Changing a minibinder against a streptococcal FeoA-like protein

Our target is the ferrous iron transporter FeoA-like domain-containing protein from Streptococcus.

Here is its sequence: MKLQNLQVGQSYLVKDCLTQDDIRKHLAHLGLKVGEEIRIISKTKTNAIFQVKASRLALDREIIESLVLTEKSATEIINLSEAPIGSSAKVMDIYATGALRRRLMDMGLTKNTQLFLKKVAPLGDPIEITLRGYELTLRKSEAQMIGVQITSEVRK

And here is our starting minibinder: QLRRLRRADRRRLREIIEFVLRYHREEGEVDDAARFRIVQIAHFIFELYLYPRGGGEPIVYEIAMPPQ

Structure prediction before any mutation:
């Protein structure tokens, strides 16, 4: 997988790992192996941070490009920043760490919380949601750190 | 001490460490004088321990680079 094509906050399924055996075995011991899910936390032009189960991995571009990855289905979990206007969704994960994670959770964005995507400004920022009977406004960068499952498609 | 690494590989490792430090500094978990420890586990596999500003358990990263 080309590093430039990885999307921060996106989950991927590992299809293969084509690096040197000792590195491959170490990564597999941490849960980065065929059939497992990994999530991109942050990246630069040459490196990326991944979440794999309970572990944080910081990988060089050459290791990243030795991975054969496929995106998980967008219909299962997507970034809140990409949810359709007028849809309802359930929070599945918060990809953010540190102070941002604490702030999002303090605002009520916790696992299994139901939300409704009310409006998105023309430039994609800010994003207005309704959650637990009150309205929140999020920057696009914050919404990108929230994984949701669309739940309201039933009205058709 | 990072033994048996060429200059280019030490630079790559330093780049990854700085990236991780910057990420957590921007999240407010460590400061500019952040204490950290790096342990070489194998020729190109490292563990990075970051010590949060408020104390507590270190944040642990596994770092891997390709062999040269």
């Amino acid at each position: 997988m080309k590093l430039q094509n990885l999307q921060v906050g996106q989950s991927y399924l590992v299809k293969d790992c084509l690096t040197q055996d000792d590195i491959r075995k170490h990564l597999a011991h941490l849960g980065l192996k065929v059939g497992e899910e990994i999530r991109i936390i942050s990246k630069t032009k040459t490196n990326a941070i991944f979440q794999v189960k309970a572990s944080r991995l910081a990988l060089d571009r050459e290791i990243i490009e030795s991975l054969v990855l496929t995106e998980k289905s967008a219909t299962e979990i997507i970034n809140l920043s990409e949810a359709p206007i007028g849809s309802s969704a359930k929070v599945m994960d918060i990809y953010a760490t540190g102070a941002l994670r604490r702030r999002l959770m303090d605002m009520g964005l916790t696992k299994n919380t139901q939300l409704f995507l009310k409006k998105v400004a023309p430039l994609g920022d800010p994003i207005e949601i309704t959650l637990r009977g009150y309205e929140l406004t999020l920057r696009k960068s914050e919404a990108q750190m929230i994984g949701v499952q669309i739940t309201s498609e039933v009205r058709k | 001490q990072l033994r048996r690494l060429r200059r280019a590989d030490r630079r790559r490792l330093r780049e990854i460490i700085e990236f991780v430090l910057r990420y957590h500094r921007e999240e407010g978990e460590v400061d500019d004088a952040a204490r950290f420890r790096i342990v070489q586990i194998a020729h190109f596999i490292f563990e990075l321990y970051l010590y949060p500003r408020g104390g507590g358990e270190p944040i642990v990263y596994e770092i891997a680079m390709p062999p040269q």

Every structure and binding effect we discuss is a model's prediction, not an experimental finding.

We begin with Glu15→His + Glu27→His, for which the computed result is essentially unaltered binding. Both sit in the binder's helix. Position 15 gives up a hydrogen bond to target Thr46, while position 27 has no lasting partner before or after. That bond seems dispensable, and the starting sequence remains our working design.

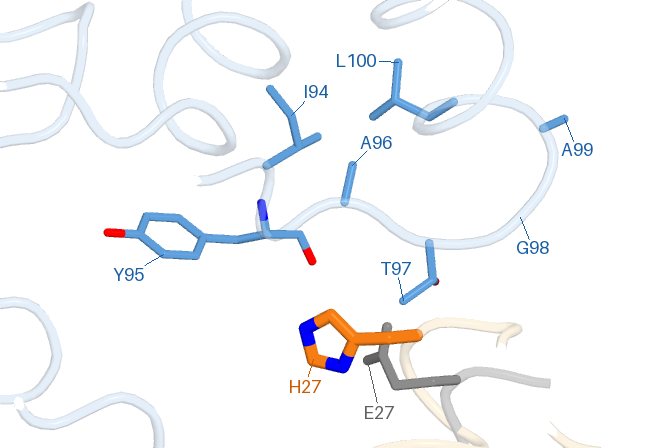
Binder Glu27→His near target Ile94 to Leu100, with the old side chain gray, the new one orange and target residues blue. In every panel, a dashed line is a polar contact in that particular model; some don't hold up in repeat predictions, and the text doesn't count them.

Next, the Glu15→Tyr + Phe44→Trp change sharply decreases predicted affinity. Binder Glu15 had its bond to target Thr46, and the loop residue Phe44 only grazed target Ile23. The variant cannot be placed reliably on the target. Added bulk may be the trouble, but we cannot say at which position.

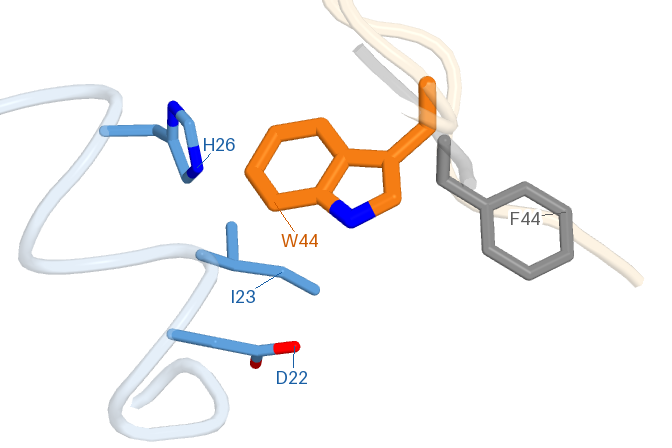
Binder Phe44→Trp with target Asp22, Ile23 and His26.

The Phe19→Asn + Ala64→Leu variant's predicted binding parallels the working design. In the helix, Phe19 lay across target Ser42 to Thr44 and Asn47 to Ile49; asparagine covers less but hydrogen-bonds to Ser42 and Asn47. On the binder's third strand, Leu64 keeps the backbone bonds to target Ala58 and Asp60 and adds contact with His26, Leu27, Leu59 and Ile63. A gain may be offsetting a loss. We keep neither change.

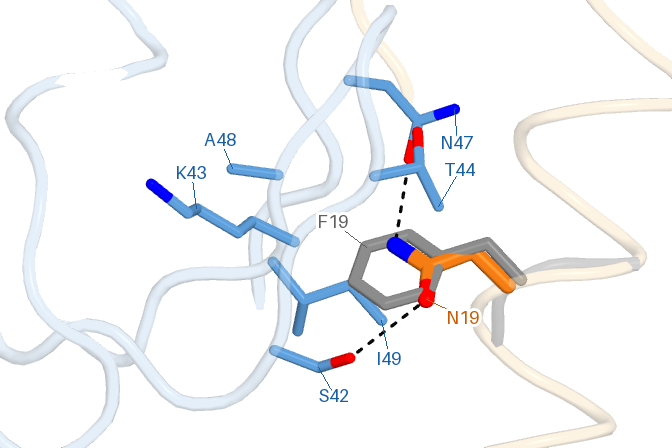
Binder Phe19→Asn with target Ser42, Thr44, Asn47 and Ile49, the old binder laid onto the new pose.

With Arg12→His + Ile63→Trp, the binder likely ranks far below the working design in predicted binding. Its helical Arg12 formed a salt bridge with target Asp60, and its Ile63, on the third strand, brushed target Ala58. No dependable pose emerges, so lost charge and crowding both remain possible causes.

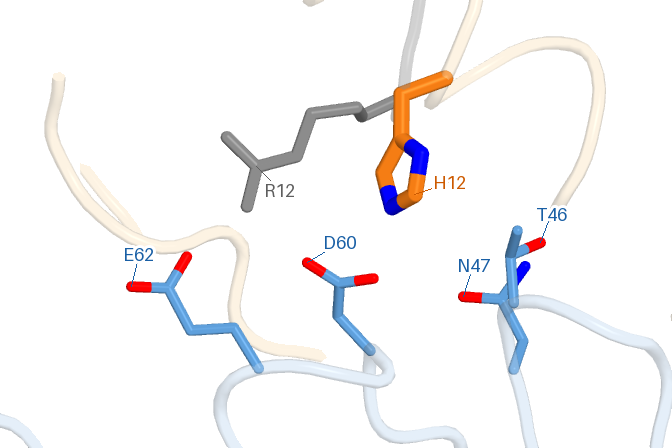
Binder Arg12→His with target Thr46, Asn47, Asp60 and Glu62.

For Arg12→Lys + Pro66→Met, we compute tighter binding. Lys12 keeps the salt bridge to target Asp60 and adds one to target Glu62. In the binder's tail, Met66 rests against target Glu62 and Ile63 as proline did, and its backbone now hydrogen-bonds to Asp60, perhaps because methionine has the amide hydrogen that proline lacks. Either change could suit this acidic patch, and both enter the working design.

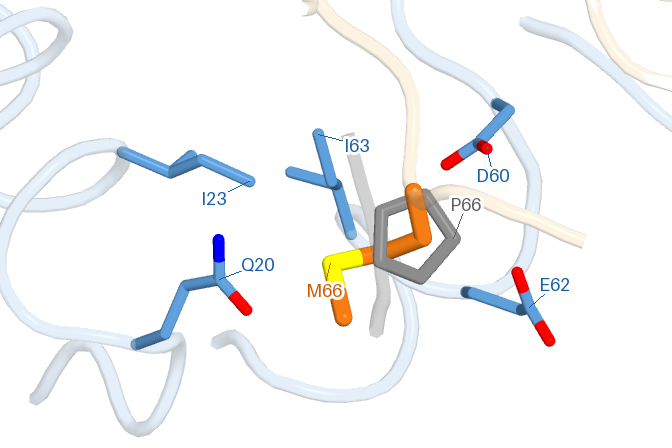
Binder Pro66→Met with target Gln20, Ile23, Asp60, Glu62 and Ile63.

Within the binder, Glu62→Ala + Ala64→Arg greatly decreases modelled affinity. Both positions paired their backbones with the target's strand, at Arg56, Ala58 and Asp60, and binder Glu62 also leaned on target Leu30 and Leu57. The new pose is uncertain. Arginine may fit poorly in the largely hydrophobic patch that Leu64 reached, or alanine may sacrifice useful packing.

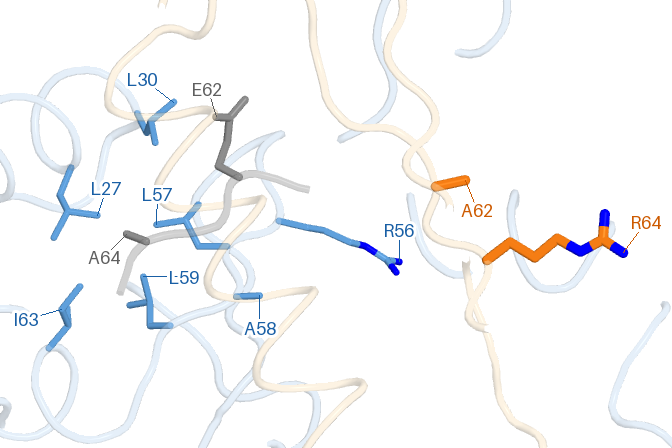
Binder Glu62→Ala + Ala64→Arg laid onto the earlier pose, with target Leu27, Leu30, Arg56 to Leu59 and Ile63.

The Tyr23→Phe + Arg37→Glu variant roughly matches the working design in predicted binding. On the helix, Phe23 preserves the ring's contacts with target Ile41, Ser42 and Ile49 and adds Met145, so the hydroxyl appears optional. Position 37, in the binder's first strand, engages the target in neither form. We set both aside.

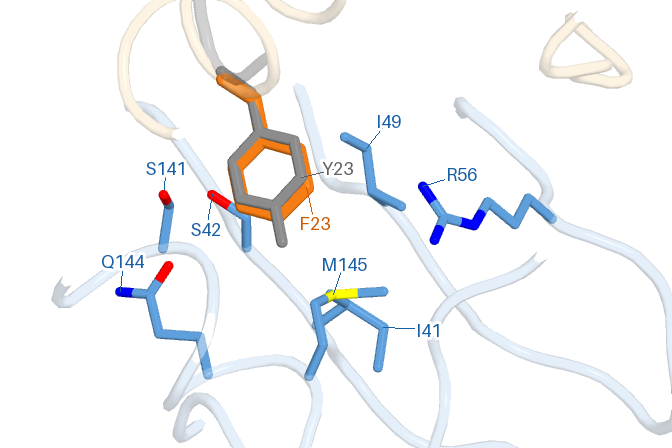
Binder Tyr23→Phe with target Ile41, Ser42, Ile49 and Met145, the old binder laid onto the new pose.

With Glu27→Met + Glu62→Asp, the binder is expected to rank alongside the working design. Position 27 still lacks a regular partner. The shorter Asp62 loses target Leu57 but holds Leu30 and the backbone pairing, which may matter more than side-chain length. The working design stands.

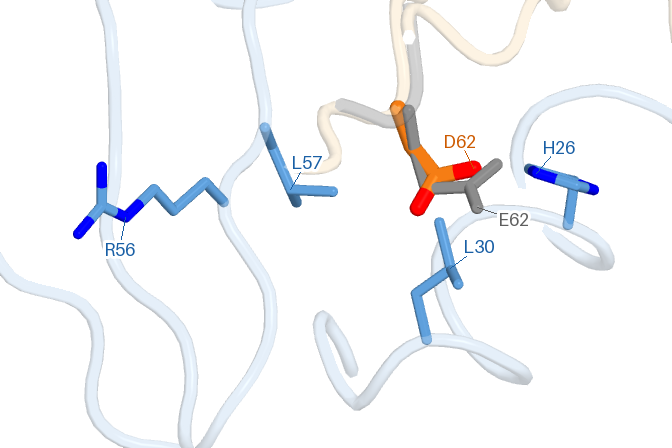
Binder Glu62→Asp with target His26, Leu30, Arg56 and Leu57.

For Tyr23→Ile + Ala42→Gln, computed binding is about unaltered. Binder Ile23 only skims target Ser42 and Ile49, where the ring sat snugly, and Gln42, in the first strand, loses alanine's contact with target His26. New hydrogen bonds elsewhere, to target Ser141 and His26, may compensate. Neither change goes forward.

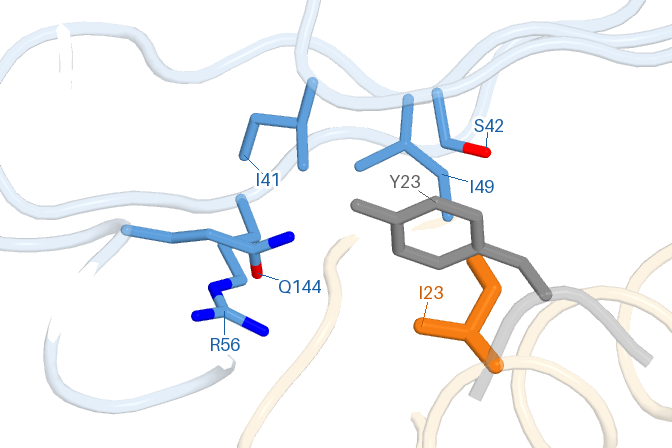
Binder Tyr23→Ile with target Ile41, Ser42 and Ile49.

In the next round, Lys12→His + Glu62→Gln hardly alters predicted affinity. His12 replaces the salt bridges with a hydrogen bond to target Asp60, while Gln62 retains glutamate's packing and backbone pairing. We keep neither, but seeing histidine tolerated makes Ile63→Trp the likelier culprit in the fourth round.

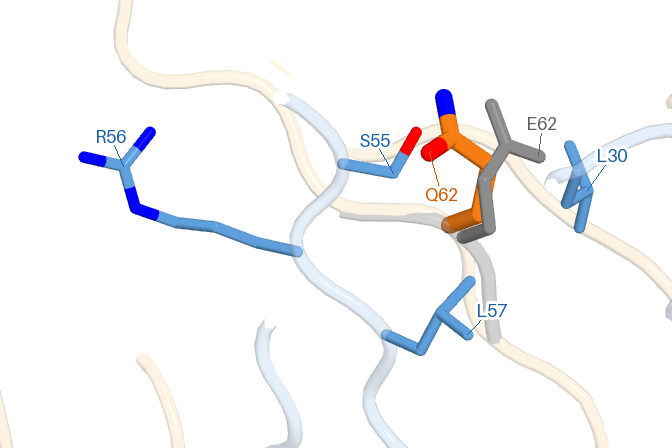
Binder Glu62→Gln with target Leu30, Ser55, Arg56 and Leu57.

The Glu27→Asp + Tyr61→Phe variant's modelled binding underperforms the working design. Position 27 stays unengaged. On the third strand, Phe61 still lies against target Ile49 and Arg56 but has no hydroxyl to bond with that arginine. It is tempting to blame this, yet the same bond vanished harmlessly in the previous round, so the contacts do not settle the cause.

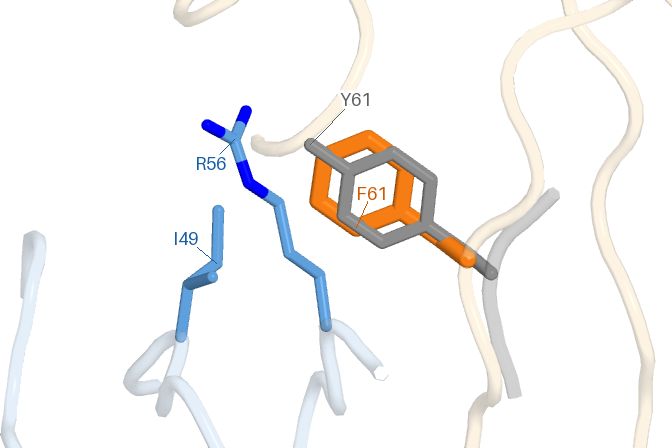
Binder Tyr61→Phe with target Ile49 and Arg56, the old binder laid onto the new pose.

With Glu15→Thr + Glu29→Asn, predicted binding ranks level with the working design, which we retain. Thr15 trades the hydrogen bond to target Thr46 for a glancing touch on Thr46 and Asn47, and the binder's loop position 29 makes no persistent contact either way. Again, that bond looks expendable.

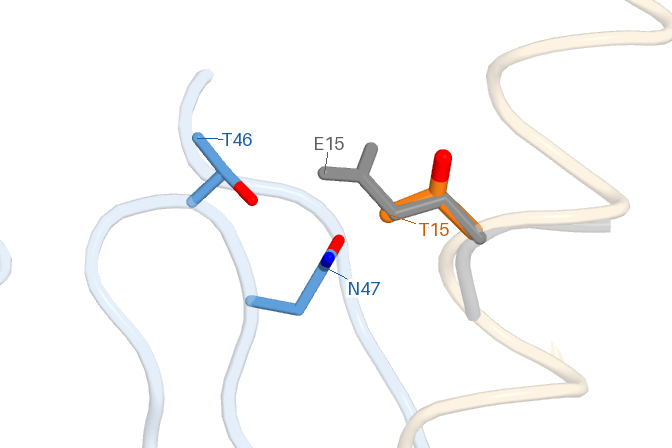
Binder Glu15→Thr with target Thr46 and Asn47.

For Phe19→Glu + Arg22→Lys, we compute much weaker binding. Glu19 bonds to target Ser42 and touches Thr44 but abandons the rest of the ring's footprint, including Ile49. Further along the helix, Lys22 loses only a faint contact with target Thr44. Since neutral Asn19 kept Ile49 and was tolerated, albeit alongside Leu64, I suspect this surface dislikes a negative charge.

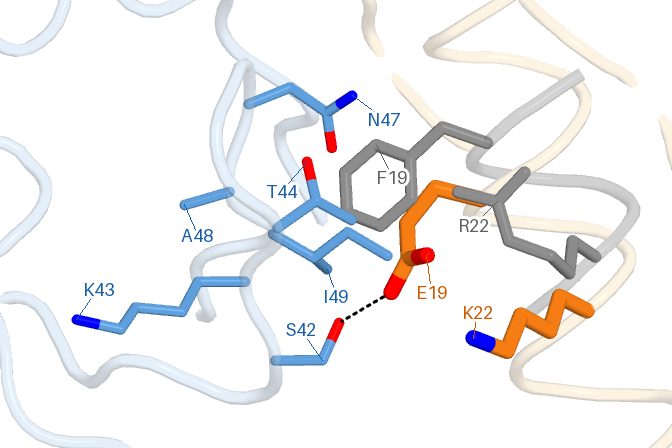
Binder Phe19→Glu + Arg22→Lys with target Ser42 to Thr44 and Asn47 to Ile49.

The Glu57→Asp + Glu62→Asn change increases the binder's predicted affinity. Its loop position 57, previously unpartnered, now forms a salt bridge with target Arg103. Asn62 lets go of target Leu57 but keeps Leu30 and the strand pairing. Binder Tyr23 and Glu29 also gain hydrogen bonds to target Gln144 and Ser141, respectively. The broader interface may explain the gain, though we cannot credit either change alone. Both join the working design.

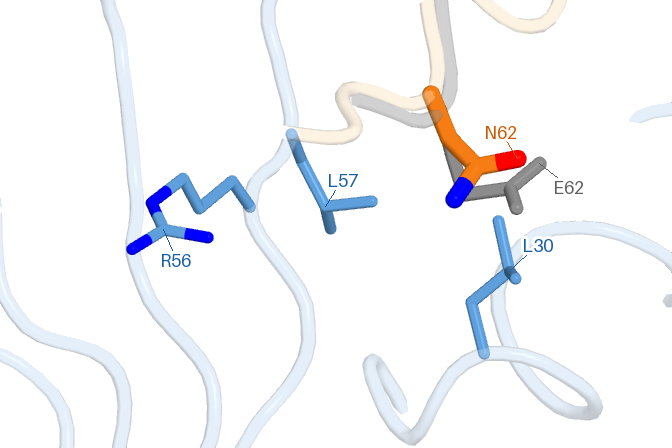
Binder Glu62→Asn with target Leu30, Arg56 and Leu57.

The Glu27→Met + Leu50→Ile variant's expected binding falls far short of this working design, in which Glu27 has a salt bridge to target Lys140. The binder adopts a different pose, with Met27 against target Ser141 and Met145. Position 50, in its second strand, has no stable target contact before or after, so any effect there is probably indirect.

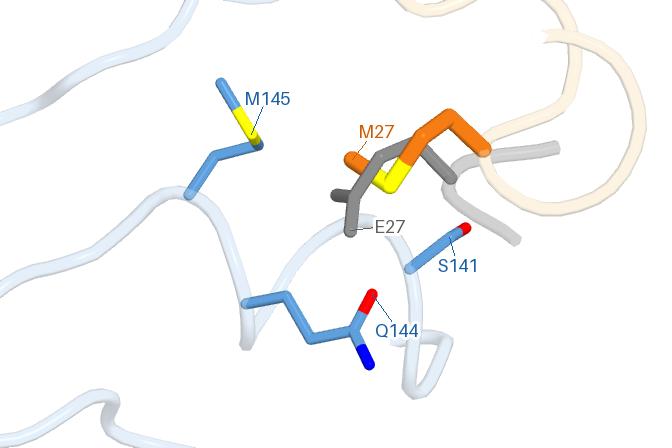
Binder Glu27→Met with target Ser141, Gln144 and Met145, the old binder laid onto the new pose.

With Arg3→His + Glu27→Met, the binder is predicted to rank alongside the working design. Position 3, in the opening loop, stays unengaged. Met27 lies against target Lys140 without the salt bridge, and binder Asp57 loses its bridge to target Arg103. Neither bridge seems essential, which points to Ile50, alone or with Met27, in the previous round. We adopt neither change.

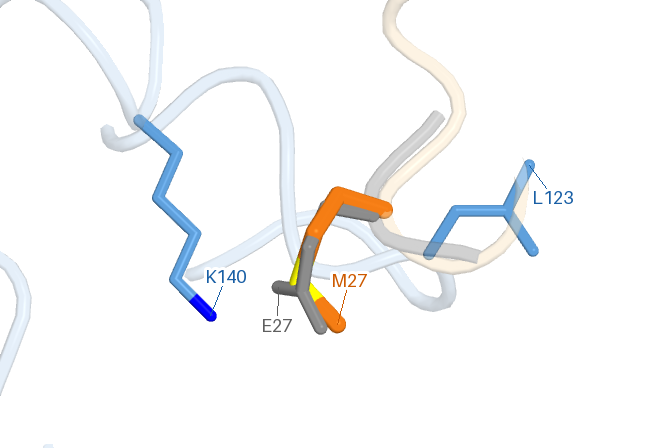
Binder Glu27→Met with target Leu123 and Lys140.

For Arg53→Asn + Ala64→Thr, computed binding is far weaker. The binder's loop residue Arg53 had no regular partner, whereas Ala64 paired with the backbone of target Ala58 and Asp60. Without a trustworthy pose, we can only infer that polar, beta-branched threonine suits this spot less well than alanine or leucine.

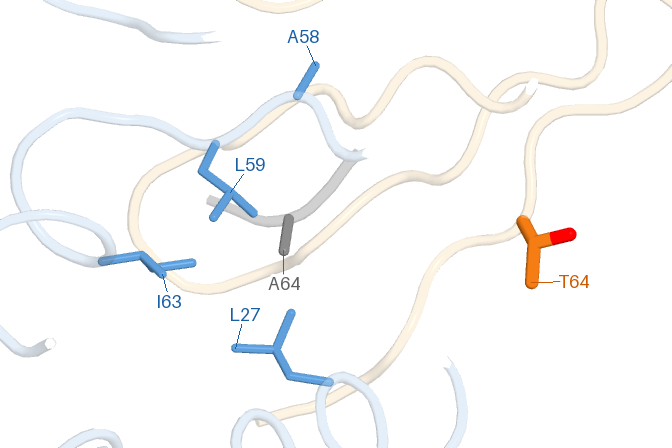
Binder Ala64→Thr laid onto the earlier pose, with target Leu27, Ala58, Leu59 and Ile63.

Our best design therefore carries Arg12→Lys + Glu57→Asp + Glu62→Asn + Pro66→Met. It is predicted to bind far better than the start, with a confidently modelled interface.

Here is its sequence: QLRRLRRADRRKLREIIEFVLRYHREEGEVDDAARFRIVQIAHFIFELYLYPRGGGDPIVYNIAMMPQ

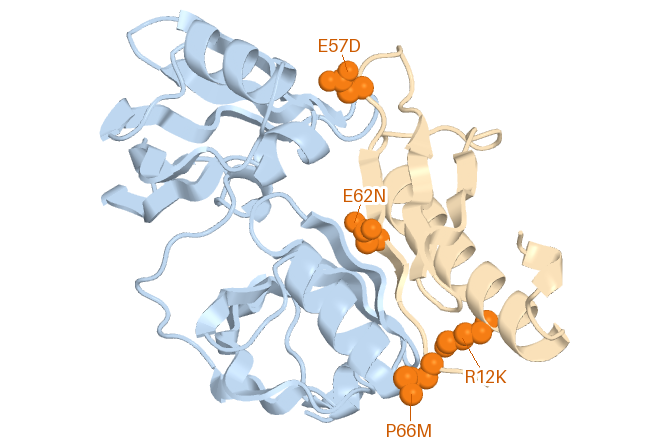
The final complex, with the target pale blue, the binder pale orange and side chains that differ from the start as orange spheres.

So what does this target want? The predictions favor a binder strand whose positions 62 and 64 pair with the backbone of target Arg56, Ala58 and Asp60. Position 62 needs no charge, and its tolerated side chains all reach target Leu30. Position 64 appears to prefer nonpolar alanine or leucine. Nearby, the favored design keeps Tyr61 against target Ile49 and Arg56, and Met66 against target Glu62 and Ile63.

On the helix, the predictions favor an uncharged residue at 19, such as phenylalanine, over target Ile49, and accept aromatic or aliphatic side chains at 23. Lysine suits position 12, though in the final model it rests on target Asp60 and hydrogen-bonds to Thr46 and Asn47 in place of its earlier salt bridges. Binder acids at 27 and 57 complement target Lys140 and Arg103, without those bridges appearing indispensable.

The changes to avoid in the binder are glutamate at 19, arginine or threonine at 64, tryptophan at 63, isoleucine at 50, and the pairs Tyr15 with Trp44 and Asp27 with Phe61. Because every change came with a partner, each single-residue warning remains an inference.